# Side-chain swaps in a nanobody against a GntR-type protein

How does a nanobody hold on to a mostly helical surface where acidic and basic side chains alternate with small hydrophobic patches? It has to cover the nonpolar spots without burying charged groups that lack a partner. That was the problem posed by this site on an HTH gntR-type domain-containing protein from Actinomycetes. All structures and effects described here were computed, and none was measured.

Target sequence: MLELILDGVVSPGERLTIDALAKRLRLSPTPVREALVQLERTGLVTREALKGYRVAPPLDRQQIEELFDARLVLETSAAERASAHTLELMDPLVRAEDQHAILGDRVIRAAAVGDVPVAVFREYFDADWAFHRVIFENCGNRFLLDLSESLSAHVHRMRQAVLRNHNDVAEALVEHGRIVSAFRSGVPGAATEAMRAHVLNVRSRAVDDASGDSGHDSGGEPVVAGSSL

Starting nanobody: QVQLVESGGGLVQAGGSLRLSCAASGFPFEVKNMYWYRQAPGKEREWVAAITTTIPRAEYADSVKGRFTISRDNAKNTVYLQMNSLKPEDTAVYYCYVYNNDSYWGQGTQVTVSA

The predicted pose of the binder on its target:
Amino acid sequence: MLELILDGVVSPGERLTIDALAKRLRLSPTPVREALVQLERTGLVTREALKGYRVAPPLDRQQIEELFDARLVLETSAAERASAHTLELMDPLVRAEDQHAILGDRVIRAAAVGDVPVAVFREYFDADWAFHRVIFENCGNRFLLDLSESLSAHVHRMRQAVLRNHNDVAEALVEHGRIVSAFRSGVPGAATEAMRAHVLNVRSRAVDDASGDSGHDSGGEPVVAGSSL
Amino acid sequence: QVQLVESGGGLVQAGGSLRLSCAASGFPFEVKNMYWYRQAPGKEREWVAAITTTIPRAEYADSVKGRFTISRDNAKNTVYLQMNSLKPEDTAVYYCYVYNNDSYWGQGTQVTVSA
């Protein structure tokens, strides 16, 4: 189901029924029903009358900005609190960074020569959020961790709107590395500011992508980077 | 400007070895994953090897595992591909690649493996 939305086979706003979708996918109704329940929990579909579902529309610009306002509040607070727990934090954080880098590498190398499979993007985005989750798990506040689960569902929905654009991947790898270095440095406030910078950069990229053609091929064209070294 | 310059290609007999180099400039090399691709005549360009930055990890296409080794020298902004036990099917133009806000390719270096 998620892969179909990511591939653009199931359109935003489309009404789905279990029976019609099972027929399209050549599946029995039971696994389709289970998938729709999980997608409803994550906000990718909404239940409608007569046991139907509707694919959530893409987030518009205002909704993306509101999501990032919430991310700024929660994620910078979690990073600040996790700075007091670096002994417990650092090993799982570095492992999550490593997994994110492995899967980001697979996206980049596939994108260099063709279309990236939906499953590869999905695994990448799961690893990307898993990095953030480690910070919430180690911030010393279970209620911030609980709120992060609700936040995760909305972040996934936003990524649905930008999934066919891989511009974010290489930048996110660099930004996660800066967050890890900031935690390791022990400098007060460094991790909070590295997370703030990362979330604001992702916001900027997400707003730009929402304005553009989501089906655009990113191959081959030379582009001068905005910074010189 | 981002620049990638490959070198080290040439003609070699099957079973031989070559080491390719890719000199990089114009981007923060030490924080970017680096890649080797190749393109044989009449075929599509294919990924060969990758090396990451944060925890250095090398990954390889199945066709070259155990024969090729990718490495990097961040002090020299250079990526290497050590190619051992070369086979005629390794004959291709080899390209260095990086993604830095866009895709950048080197001009390529020819590797020819004679039977």

Numbering runs sequentially along each chain, with no antibody scheme. Each variant was made from the best design so far and compared with it.

## Y97P and Y99T

This pair of CDR3 swaps was predicted to impair binding severely. Binder Y97 had rested against target A112, while Y99 had hydrogen-bonded to target N167 and touched A170. The variant gave no reliable bound structure. Proline restricts the backbone and threonine has little reach, but the loss could not be assigned to either swap.

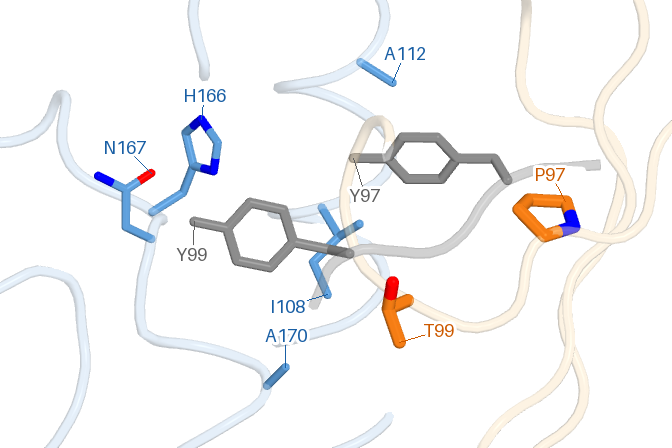
Y97P and Y99T near target I108, A112, H166, N167 and A170, with old side chains gray, new ones orange and target residues blue. In every panel, a dashed line is a polar contact in that particular model; the text follows the consensus of the predictions, so the two can differ.

## E59K and Y97F

Predicted binding was again far weaker with these two swaps. Binder E59, in CDR2, had formed a salt bridge with target R109, so lysine would bring like charges together. Phenylalanine kept the ring at binder position 97 but removed its hydroxyl. With no dependable complex to inspect, charge repulsion remained only a plausible cause.

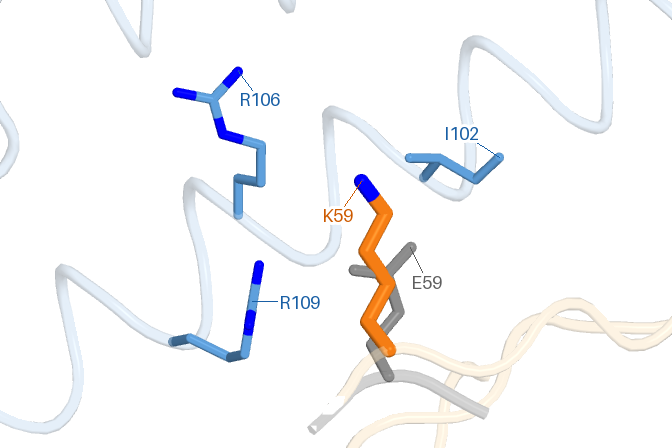
E59K near target I102, R106 and R109.

## V31W and D102K

Together, these swaps were predicted to impair binding. Binder V31, in CDR1, had made a hydrophobic contact with target V174, while D102 in CDR3 had no consistent partner. The variant could not be placed with confidence. Tryptophan may have been too bulky, or the charge reversal may have disturbed CDR3.

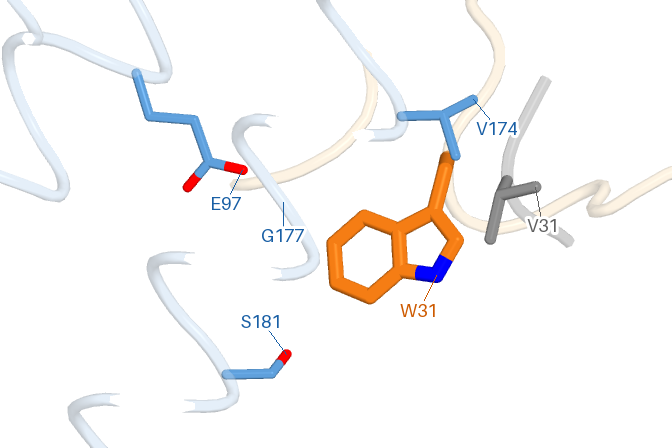
V31W near target E97, V174, G177 and S181.

## Y35T and Y104N

A large drop in predicted binding followed these swaps, and no convincing complex emerged. Binder Y35, in CDR1, had hydrogen-bonded to target D105 and lain against I108 and R109, a span too long for threonine. Binder Y104 had no steady target contact, which made position 35 the likelier cause, though the pair could not prove it.

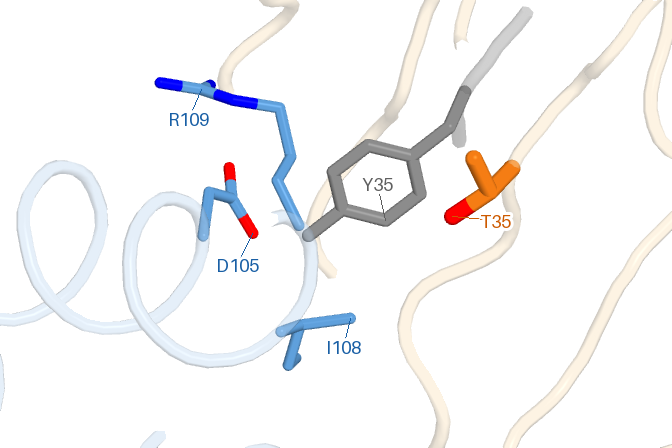
Y35T near target D105, I108 and R109.

## N101R

This CDR3 swap was predicted to improve binding, and it was carried forward. Binder N101 had only grazed target E171, and the arginine just brushed N167. The nanobody shifted, and its I55 gained contact with target E97. A positive charge may suit this acidic neighbourhood, but the direct contacts did not explain the gain.

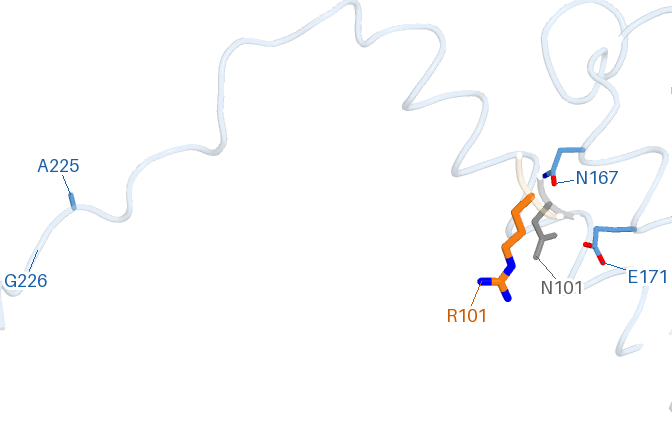
N101R with target N167, E171, A225 and G226.

## Y35H

On its own, Y35H was predicted to impair binding sharply, leaving no trustworthy bound structure. Histidine is aromatic and can hydrogen-bond, but it is shorter and more polar than tyrosine. It probably could not both reach target D105 and cover I108 and R109.

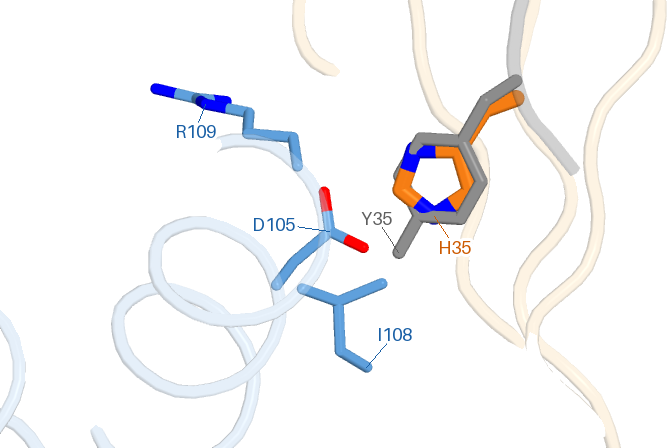
Y35H near target D105, I108 and R109.

## T52F

Predicted binding improved with T52F in CDR2, which joined N101R in the best design so far. The threonine had scarcely reached target D105, whereas the phenylalanine lay across A101, I102 and D105. Binder I55 also gained contact with A101.

In exchange, binder T54 left target E97, and binder R57 lost its salt bridge with D98. Covering the hydrophobic patch apparently outweighed both, which is reasonable because exposed salt bridges compete with water and often contribute little.

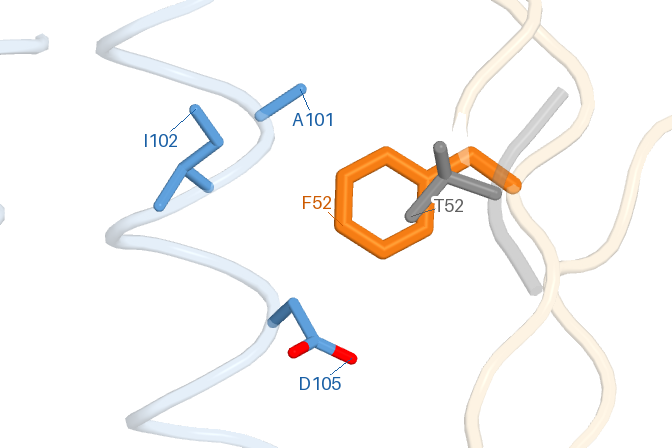
T52F with target A101, I102 and D105.

## S103H

This CDR3 swap left predicted binding essentially unchanged and was not kept. The binder's serine had no regular partner, while histidine reached target A111 and H166. Perhaps these new contacts only repaid the cost of stripping water from a polar ring.

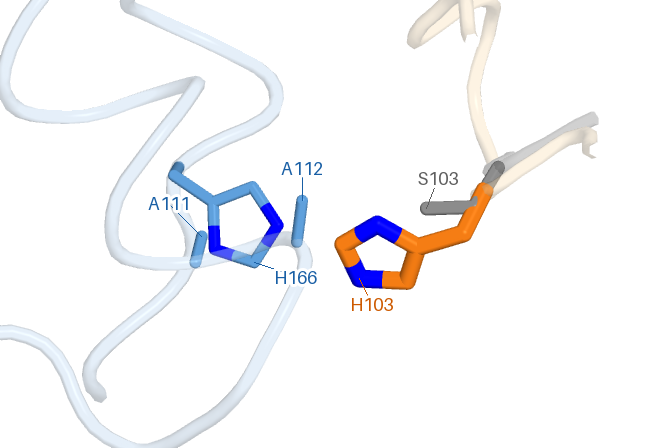
S103H with target A111, A112 and H166.

## Y35K and F52L

The combination was predicted to impair binding heavily, with no reliable placement on the target. Lysine could in principle pair with target D105, but it lacks the flat face that binder Y35 presented to I108 and R109. Leucine offered less surface than binder F52 for the A101 and I102 patch. Their separate costs stayed unknown.

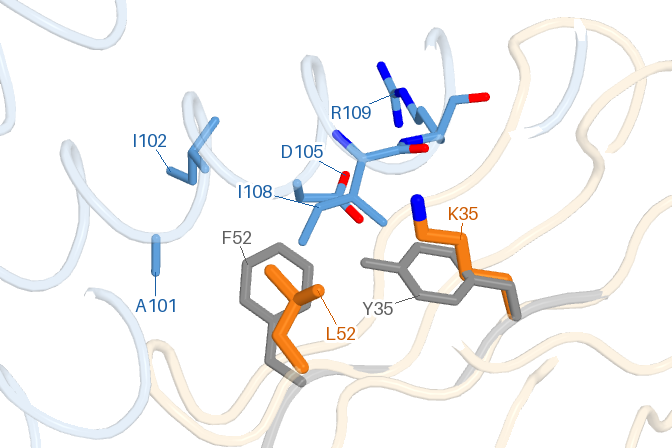
Y35K and F52L laid onto the earlier design's pose, near target A101, I102, D105, I108 and R109.

## Y35V

Valine at position 35 was also predicted to weaken binding greatly, and the complex became uncertain. It could neither hydrogen-bond to target D105 nor match the ring's coverage of I108 and R109. Read alongside histidine, this suggested that the position needed tyrosine's combination of length, ring and hydroxyl.

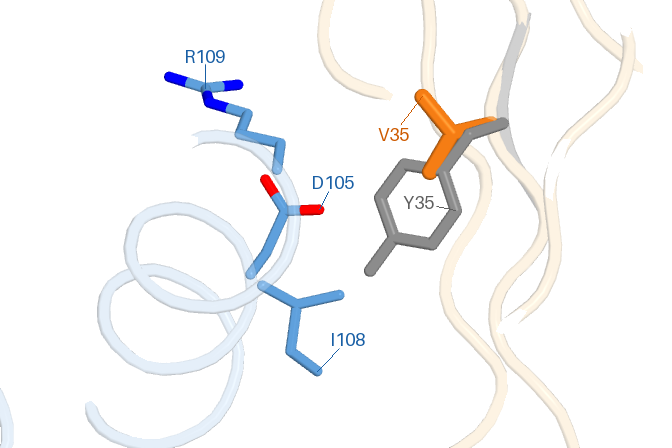
Y35V laid onto the earlier design's pose, near target D105, I108 and R109.

## Y97L

Predicted binding fell steeply with Y97L alone, and no credible complex formed. Binder Y97's modest contact with target A112 hardly explained so large an effect. The tyrosine may also have supported the nanobody's own binding surface. That would fit the proline and phenylalanine variants, although both carried a second swap.

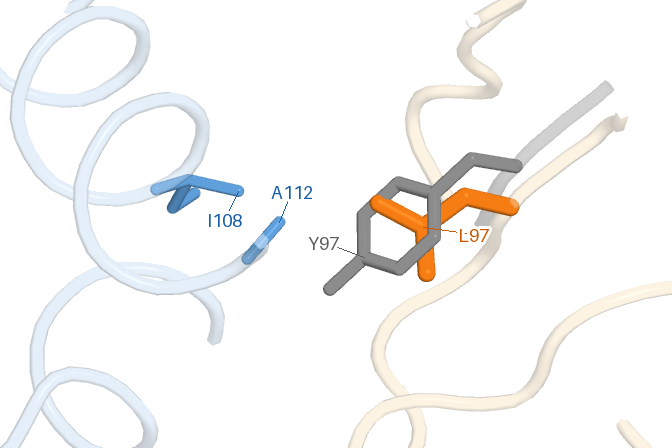
Y97L near target I108 and A112.

## N33H

Predicted binding held about level with N33H in CDR1, so the asparagine stayed. It had skimmed target L173, and histidine added only faint contacts with A101 and D105. These were presumably too loose to matter.

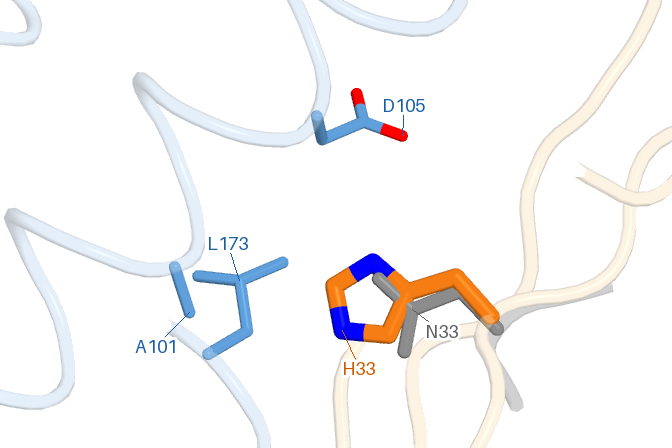
N33H with target A101, D105 and L173.

## K32Y

This CDR1 swap made no appreciable difference to predicted binding and was dropped. Binder K32, salt-bridged to target E171 at the start, by now only grazed it. Tyrosine hydrogen-bonded to E171 and leaned on A170.

As the nanobody shifted, its T54 gained target L173 and V174, and its Y97 hydrogen-bonded to the I108 backbone. However, framework Y37 lost its contacts with target R109 and V113, including a backbone hydrogen bond. The gains and losses seemed to cancel.

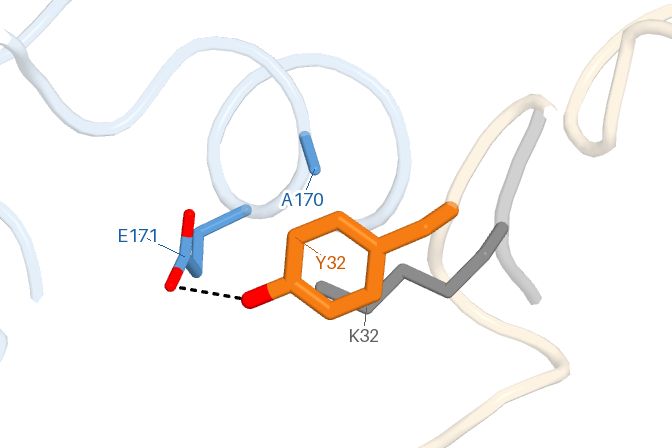
K32Y with target A170 and E171.

## V31D and Y99G

This pair was predicted to improve binding, and both swaps were kept. Binder D31 sat against target V174, which the valine by then hardly reached. Glycine gave up binder Y99's contacts with target H166, N167 and A170, including the N167 hydrogen bond, and only brushed I108.

The nanobody moved, bringing its K32 against target A170 and its T54 against L173 and V174. Binder Y37 lost packing with target R109 but kept the backbone hydrogen bond, and binder W105 left V113. Removing the bulky ring may have let the nanobody settle better, but neither swap was tested alone.

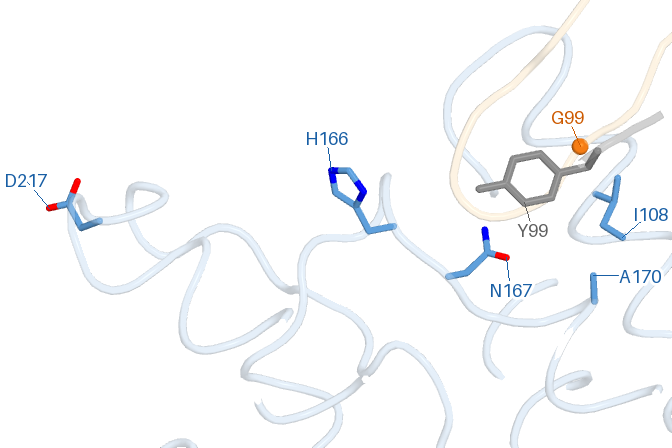
Y99G with target I108, H166, N167, A170 and D217.

## The resulting design

The best design overall carried V31D, T52F, Y99G and N101R. It was predicted to bind far better than the start, with moderate confidence in the interface.

Final nanobody: QVQLVESGGGLVQAGGSLRLSCAASGFPFEDKNMYWYRQAPGKEREWVAAIFTTIPRAEYADSVKGRFTISRDNAKNTVYLQMNSLKPEDTAVYYCYVGNRDSYWGQGTQVTVSA

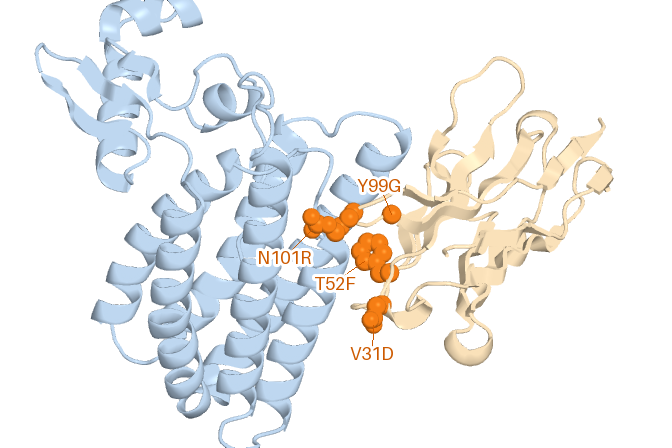
The whole final complex, with the target pale blue, the binder pale orange and side chains that differ from the start as orange spheres.

## What this target wants from a binder

The predictions favored an aromatic surface along the target helix from A101 to V113. That meant tyrosine at binder position 35 for D105, I108 and R109, phenylalanine at 52 for A101 and I102, and tyrosine at 97 beside A112. Framework Y37, W47 and W105 completed this surface, though they were never varied.

Opposite target A170 to V174, the favored arrangement used binder D31, K32 and T54, with glycine at 99. Arginine was preferred at binder position 101, where it ended up salt-bridged to target D209, although close to the like charge of R205.

Above all, the predictions argued against replacing binder Y35 or Y97. Lysine at 59 and tryptophan at 31 were also suspect, but were tested only in pairs. Extra contacts from binder positions 32, 33 and 103 brought no predicted benefit, so a closer fit on the hydrophobic patches appeared to matter more than simply touching more of the target.